Scientist: The site on this DUF222 domain-containing protein from Pseudonocardia mixes greasy side chains with polar groups, across both helices and loops. A binder has to cover the former without stripping water from the latter and leaving them unpaired. Ours is a nanobody, and both chains are numbered sequentially, with no antibody scheme.

The target is: MSPSTNQPLLTPRHLAMLRAVAAGRGEALCGCEPDLLIDGRFCDHLATHELFHAGLIITAEPGPIGRRVAADITDIGRQALTVA

The starting design is: EVQLQASGGGLVQAGGSLRLSCAASGRTSSIYAIAWFRQAPGKEREFVTAIHLLVGFTSYTDSVKGRFTISRDNAKNTVYLEMNSLKPEDTAVYYCATVTVVDTSLIGRVSGYDYWGQGTQVTVSS

Computed backbone of the complex, before any changes:
């Protein structure tokens, strides 16, 4: 994937969340709209929604509603960190 | 609900250029990727290019690399496909498509997209 003329639109909050997930500090609370926890604390819901729906983070495995599973950064999420 | 409108198609000589537009309306704040697919007569719809609307990354099928460029406006409502050095084999109906939950493993697949615009015909004469 090549960053042509299109600059990223990620916020500092997005980047901080991505860095924490990449460092292994992220968990997801499973559901239709997963929540993200960093070091056991819930993150901003809108930023969480954006990162999951944009495909920058995923749950490491499926789980029933309410189960905490690891959160993983995707390949495109890692690439977004290198150009930030 | 998202609606897409593709435009800019036409008839052009081989070696020529065209610019396609894909205008999104409705709940545009909930989309994060737009892709172009094309379908020639008697063939299946095939991936051409995609752009990730949040991070700006692009991907291209091999046959168009170096000739086609995808871009977006600052508001993420319109995506452009600049097509240069056009060849007769680029003749197809071009469709734009989007999705509200991006799966990056499906970025080049029809199944990765839920919302499709009407196609625009591109015809490249030899």

How do they meet?

Colleague: Every structure and outcome here is a computed prediction, with no binding measurements behind it. In the binder's CDR1, Y32 rests on target E50, H53 and A54. In CDR2, H52 hydrogen-bonds to the backbone of target A54, while L54, V55 and F57 cover a largely hydrophobic patch. CDR3 runs past target H53, and framework R72 reaches the target's N-terminal loop.

Scientist: Is the first candidate, I51→P/V55→T/F57→L, an upgrade?

Colleague: No, it is predicted to be a major downgrade, with no reliable pose. Originally, binder I51 touches target N6, and binder V55 and F57 share target I76 and A80. Proline restricts the backbone, threonine adds polarity and leucine removes a ring, but their effects can't be separated here.

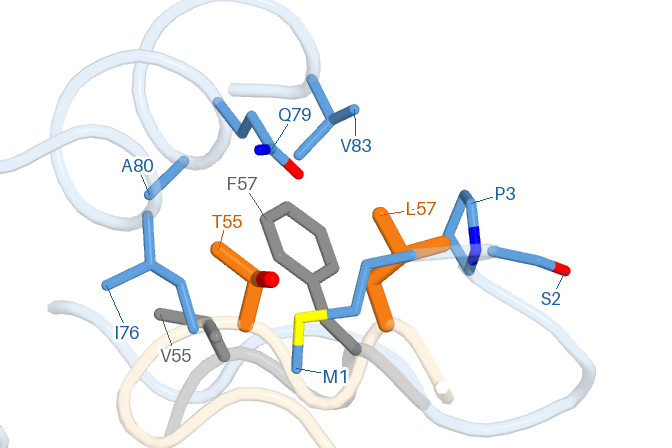
V55→T/F57→L overlaid on the earlier pose near target I76, Q79, A80 and V83, with old side chains gray, new ones orange and target residues blue. Only one of the repeated predictions is pictured each time, with dashes for its possible hydrogen bonds; the text counts only contacts that most of the models share.

Scientist: Does L54→S retain less affinity than the starting design?

Colleague: Yes, far less in the prediction. Binder L54 lies against target L9, L10 and A54 and makes a main-chain hydrogen bond with that L9. Serine could form the same bond, yet finds no convincing placement, which suggests that leucine's nonpolar bulk holds this segment in position.

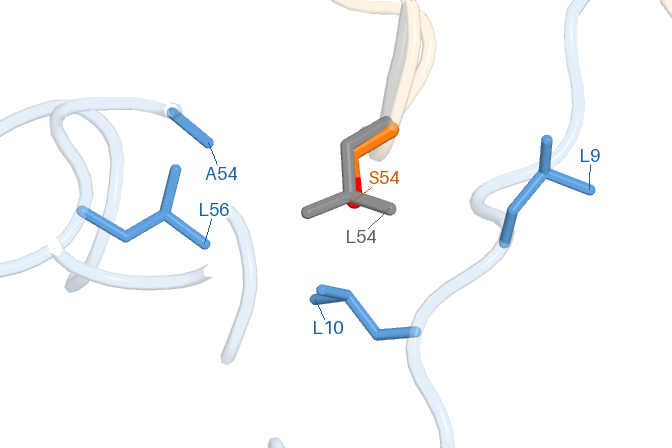
L54→S overlaid on the earlier pose, beside target L9, L10, A54 and L56.

Scientist: After L54→Q, does binding go down?

Colleague: Yes, predicted binding drops steeply, and the pose is uncertain. Glutamine is closer to leucine in size, but would bring a polar amide to target L9 and L10. Bulk alone seems insufficient.

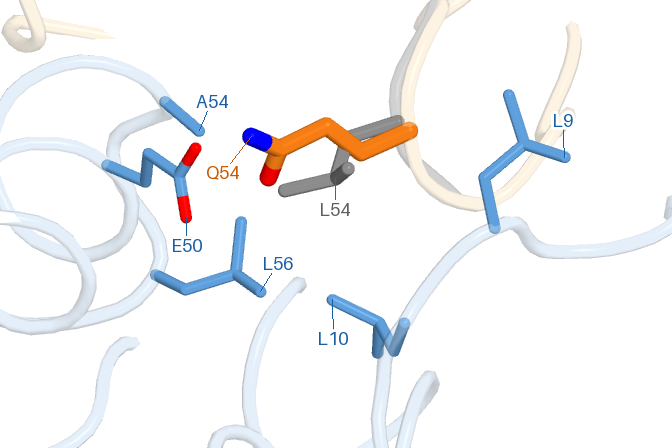
L54→Q on the earlier pose, with target L9, L10, E50, A54 and L56.

Scientist: Is Y32→T likely to hurt the interaction?

Colleague: Yes, it is expected to hurt. Threonine still touches target H53 and A54 but no longer reaches E50, and binder T100 loses its backbone hydrogen bond to target H53. The ring may both cover the helix and support CDR3.

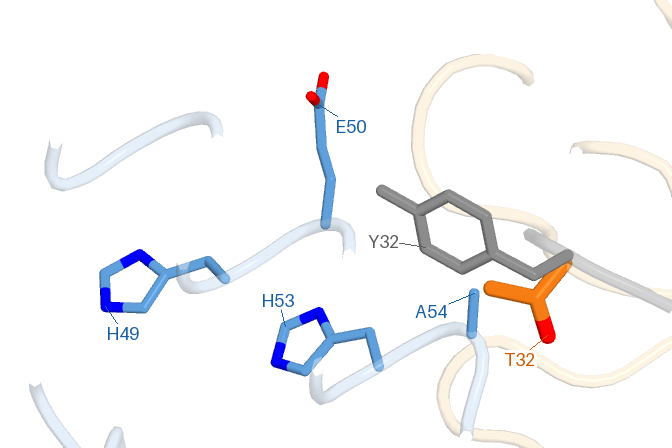
Y32→T beside target H49, E50, H53 and A54.

Scientist: Is I51→A/V55→L/G56→Y/F57→Y worth pursuing?

Colleague: No, its modelled binding is much worse, with no dependable pose. Binder G56 only grazes target N6, while binder V55 sits among target L10, L56, I76 and A80. Enlarging both could crowd the loop, though the other changes may contribute.

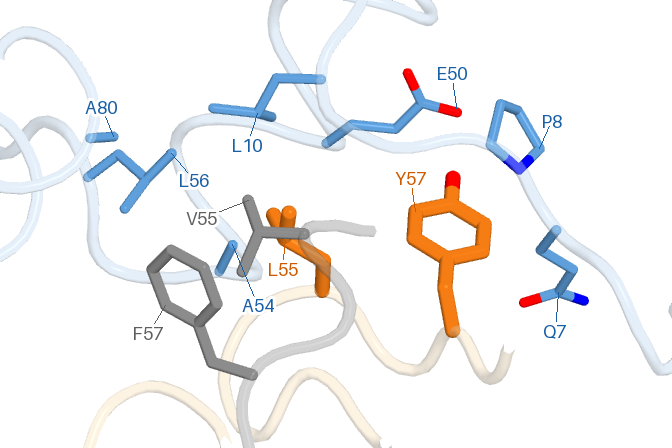
V55→L/F57→Y with target L10, A54, L56 and A80.

Scientist: Is I51→V alone an upgrade?

Colleague: No, more of a predicted sidegrade. Valine is a carbon smaller and only brushes target N6, where isoleucine rests against it. That contact apparently matters little, and the starting design stays.

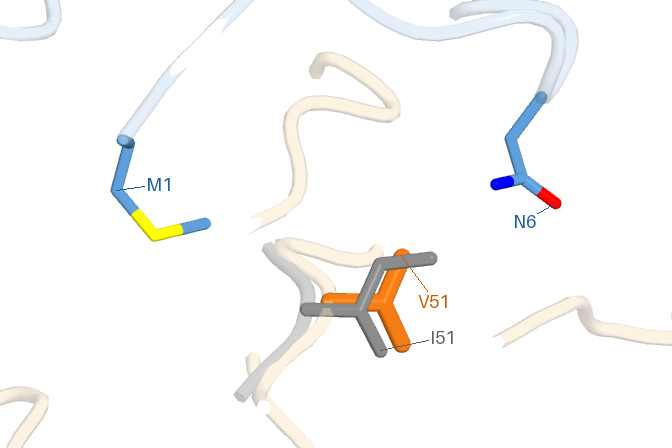
I51→V near target M1 and N6.

Scientist: Does L53→Y/V55→Y/G56→T retain less affinity?

Colleague: Yes, it is computed to retain much less, and no clear pose emerges. Binder L53 and G56 originally just skim target L9 and N6, whereas binder V55 is well surrounded. The new rings may not fit, or the loop may need glycine's flexibility.

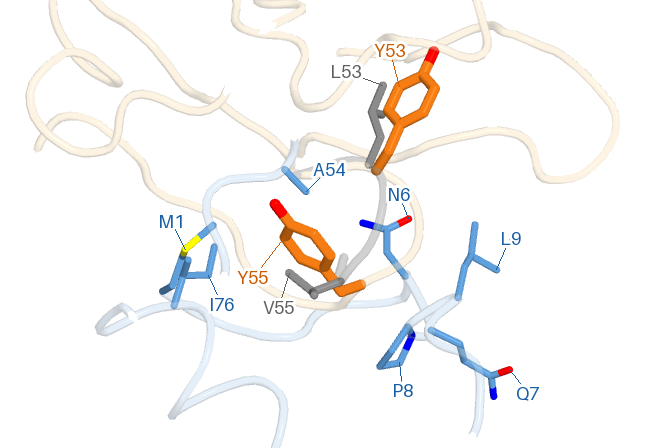
L53→Y/V55→Y on the earlier pose, near target N6, L9, A54 and I76.

Scientist: Does binding fall with Y32→V?

Colleague: Yes, it is predicted to fall sharply. The ring that covers target E50, H53 and A54 is gone, and the binder has no trustworthy placement. The contacts don't explain why valine fares worse than the similarly shaped threonine.

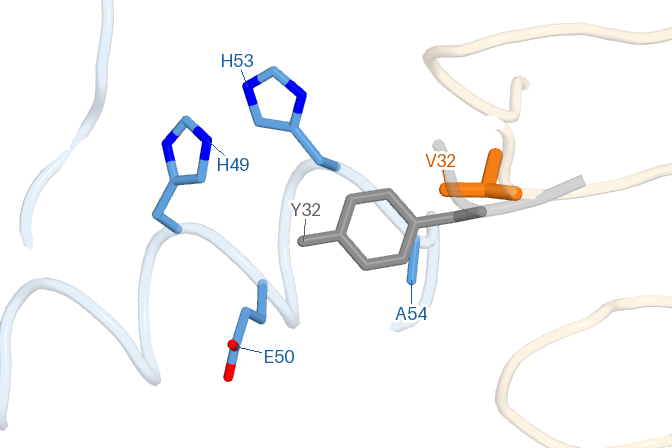
Y32→V beside target H49, E50, H53 and A54.

Scientist: Would H52→N/L54→M/G56→N/F57→Y hurt the interaction?

Colleague: Yes, badly, according to the prediction, which leaves the pose unresolved. This candidate replaces both the histidine that bonds to target A54 and the leucine against target L9 and L10. Shorter asparagine and more flexible methionine may be poor substitutes, but neither change is isolated.

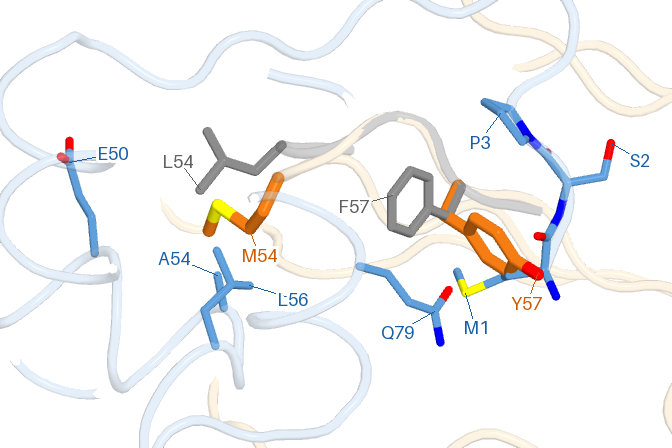
L54→M/F57→Y on the earlier pose, with target E50, A54, L56 and Q79.

Scientist: Is Y32→G/G56→L/F57→N worth pursuing for binding?

Colleague: No, it is expected to bind far worse, with no credible pose. It removes the rings lying on target H53 and on target I76 and A80, and adds bulk near target N6. Lost packing and a disturbed loop are both plausible causes.

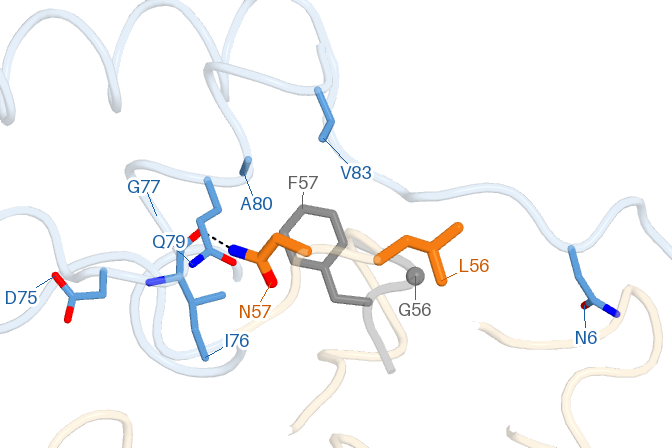
G56→L/F57→N near target N6, I76, Q79, A80 and V83.

Scientist: Is F57→I an upgrade?

Colleague: Yes, a predicted upgrade. Phenylalanine spans target I76, Q79, A80 and V83, while isoleucine keeps only Q79. Binder V55 also loses target L10 and I76. A smaller, branched side chain may sit more comfortably against the helix, but the contacts alone don't explain the gain. This becomes the best design so far, and I57 carries forward.

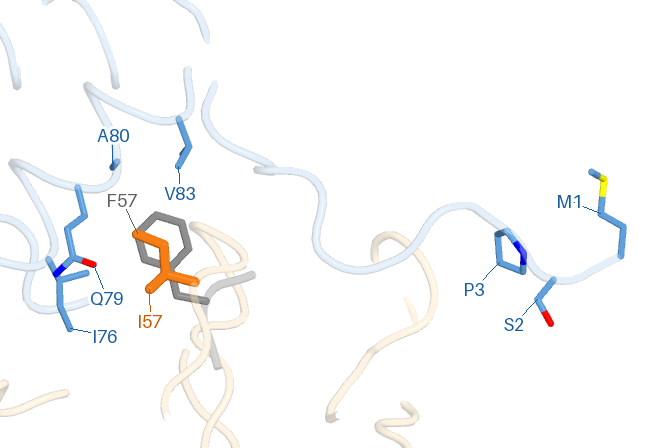
F57→I beside target I76, Q79, A80 and V83.

Scientist: Does adding Y32→D/I51→T/G56→S leave less affinity than the best design so far?

Colleague: Yes, far less predicted affinity, and no settled pose. Aspartate trades the ring on target H53 and A54 for a negative charge that target E50 might repel. The changes near target N6 could also play a part.

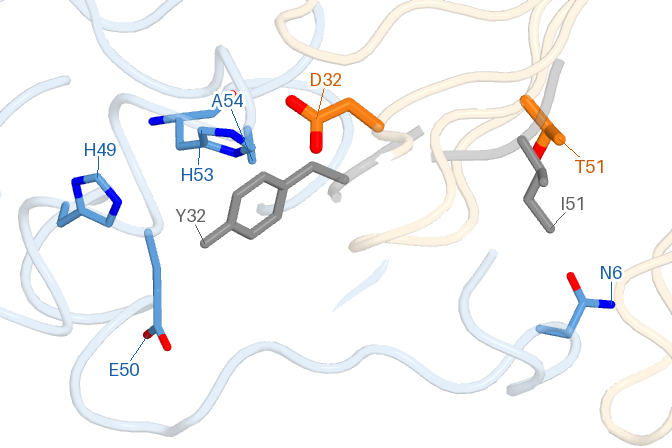
Y32→D/I51→T with target N6, E50, H53 and A54.

Scientist: After I51→L/L54→I/G56→A, does binding go down?

Colleague: Yes, modelled binding goes down a long way. Binder I54 still touches target L10 but lacks the backbone bond to target L9. Binder positions 51 and 56 leave target N6, and R72 lets go of target N6, Q7 and L9. Together, these conservative-looking changes appear to loosen the hold on the N-terminal loop.

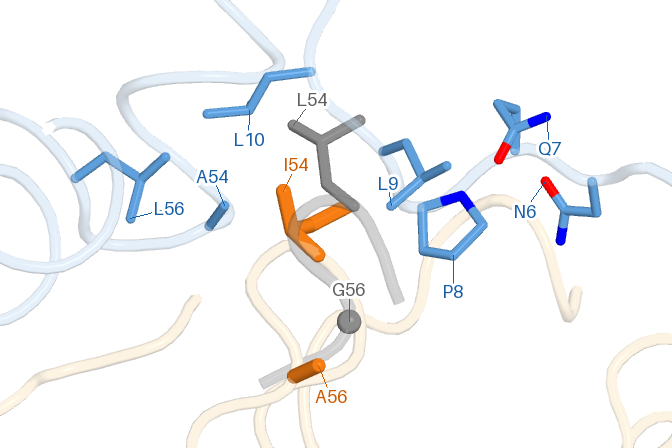
L54→I/G56→A near target N6, Q7, L9 and L10.

Scientist: Is T100→R/T104→E/G112→A likely to hurt?

Colleague: No, it is predicted to help. Binder T104 touches only target I76, whereas E104 lies along target T74, D75 and I76 and hydrogen-bonds to the backbone of the latter two. Backbone NH groups suit a carboxylate, which may outweigh repulsion from target D75. Binder I57 also gains target I76, and binder N74 gains target L9. Binder R100 only grazes target H53, losing threonine's backbone bond, and binder position 112 makes no lasting contact before or after. Glutamate offers a plausible explanation, but it isn't isolated, and all three changes carry forward.

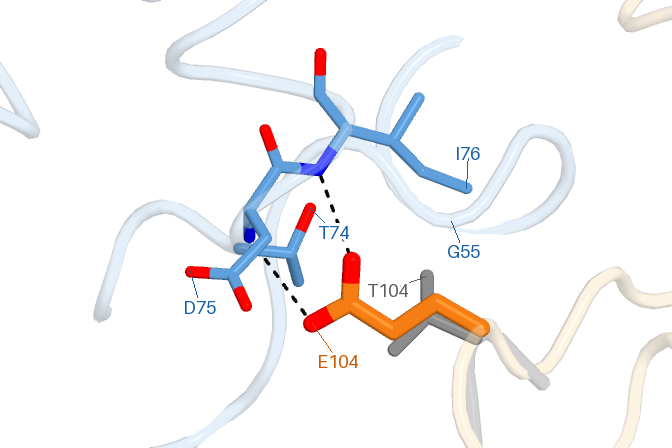
T104→E beside target G55, T74, D75 and I76.

Scientist: Is L54→K/V55→L/G56→S/V102→P worth pursuing?

Colleague: No, computed binding is much worse, and the placement is unreliable. Lysine would put a charge beside target L10. Proline lacks an amide hydrogen and could disrupt the main-chain bond between binder V102 and target H53. Either might matter, as might the other changes.

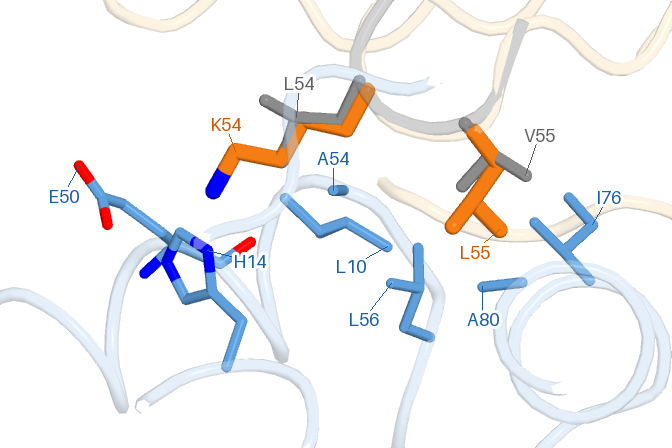
L54→K/V55→L on the earlier pose, with target L10, A54, L56, I76 and A80.

Scientist: Is I34→V/V99→P/S105→N/L106→R an upgrade?

Colleague: Yes, it is modelled as an upgrade. None of these positions touches the target consistently, before or after. Binder I70 even loses a backbone bond to target N6, and binder N74 leaves target L9, so the contacts don't account for the result. An indirect effect on loop shape is possible. All four changes join the best design so far.

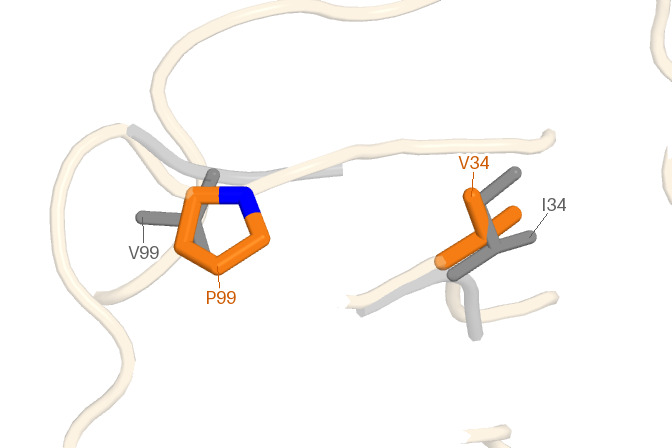
I34→V/V99→P, with no target residue close enough to be drawn.

Scientist: Does Y32→T/L53→Y/V102→G/E104→K retain less affinity than that design?

Colleague: Yes, much less is predicted, and the pose is in doubt. Lysine can't accept the hydrogen bonds that binder E104 takes from the backbone of target D75 and I76. Glycine at binder 102 removes the side chain on target A54 and may loosen the segment bonded to target H53. Threonine at binder 32 already fares poorly alone, and tyrosine at 53 adds bulk near target L9, so the loss can't be pinned on one change.

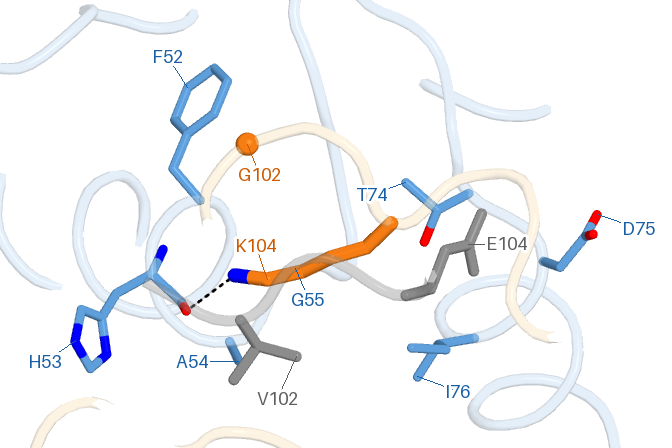
V102→G/E104→K near target H53, A54, T74, D75 and I76.

Scientist: After V55→Y alone, does binding go down?

Colleague: Yes, predicted binding ends up far below that of the best design so far. Valine nestles against target L56 and A80. Tyrosine keeps A80 but trades L56 for target L10 and V83, while the pose shifts and binder V102 picks up target G55. The ring probably needs more room than the original pose allows.

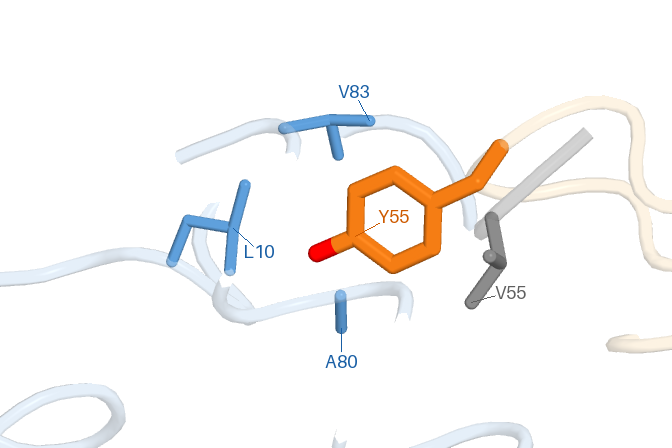
V55→Y with the old binder laid onto the new pose, near target L10, A80 and V83.

Scientist: Which design is best overall?

Colleague: The one carrying I34→V/F57→I/V99→P/T100→R/T104→E/S105→N/L106→R/G112→A. It is predicted to bind far better than the start, with a confidently modelled interface.

Its sequence is: EVQLQASGGGLVQAGGSLRLSCAASGRTSSIYAVAWFRQAPGKEREFVTAIHLLVGITSYTDSVKGRFTISRDNAKNTVYLEMNSLKPEDTAVYYCATPRVVDENRIGRVSAYDYWGQGTQVTVSS

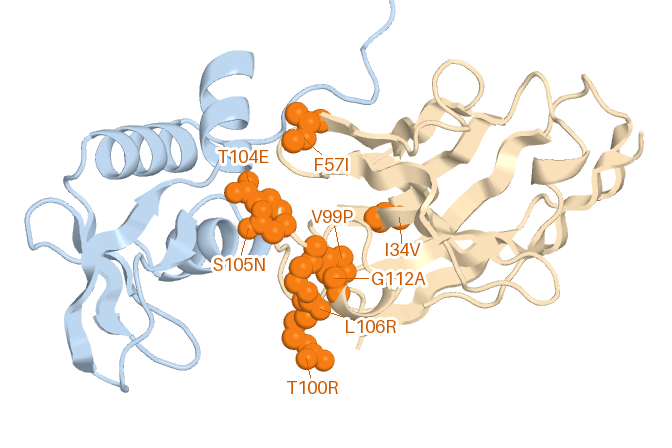
The whole final complex, with the target pale blue, the binder pale orange and side chains that differ from the start as orange spheres.

Scientist: So what does this target want from a binder?

Colleague: The predictions favor well-fitted hydrophobic side chains surrounded by hydrogen bonds to the target's backbone. In CDR2, that means leucine at 54 against target L10, compact valine at 55 against target L56 and A80, and isoleucine over phenylalanine at 57, beside target I76 and Q79. In CDR1, they favor tyrosine at 32 across target E50, H53 and A54.

The hydrogen bonds to preserve join binder H52 to target A54, binder L54 to target L9, and binder R72 to target T5 and Q7. In the final model, the backbones of binder R100 and V102 both bond to target H53, with binder V101 resting against it. Glutamate at binder 104 reaches the backbone of target D75 and I76, although its benefit is seen only alongside other changes.

The predictions argue against polar residues at binder 54, small ones at 32 and a bulky ring at 55. Every candidate changing several CDR2 residues at once fares far worse, as does every one replacing G56, though that glycine is never changed alone.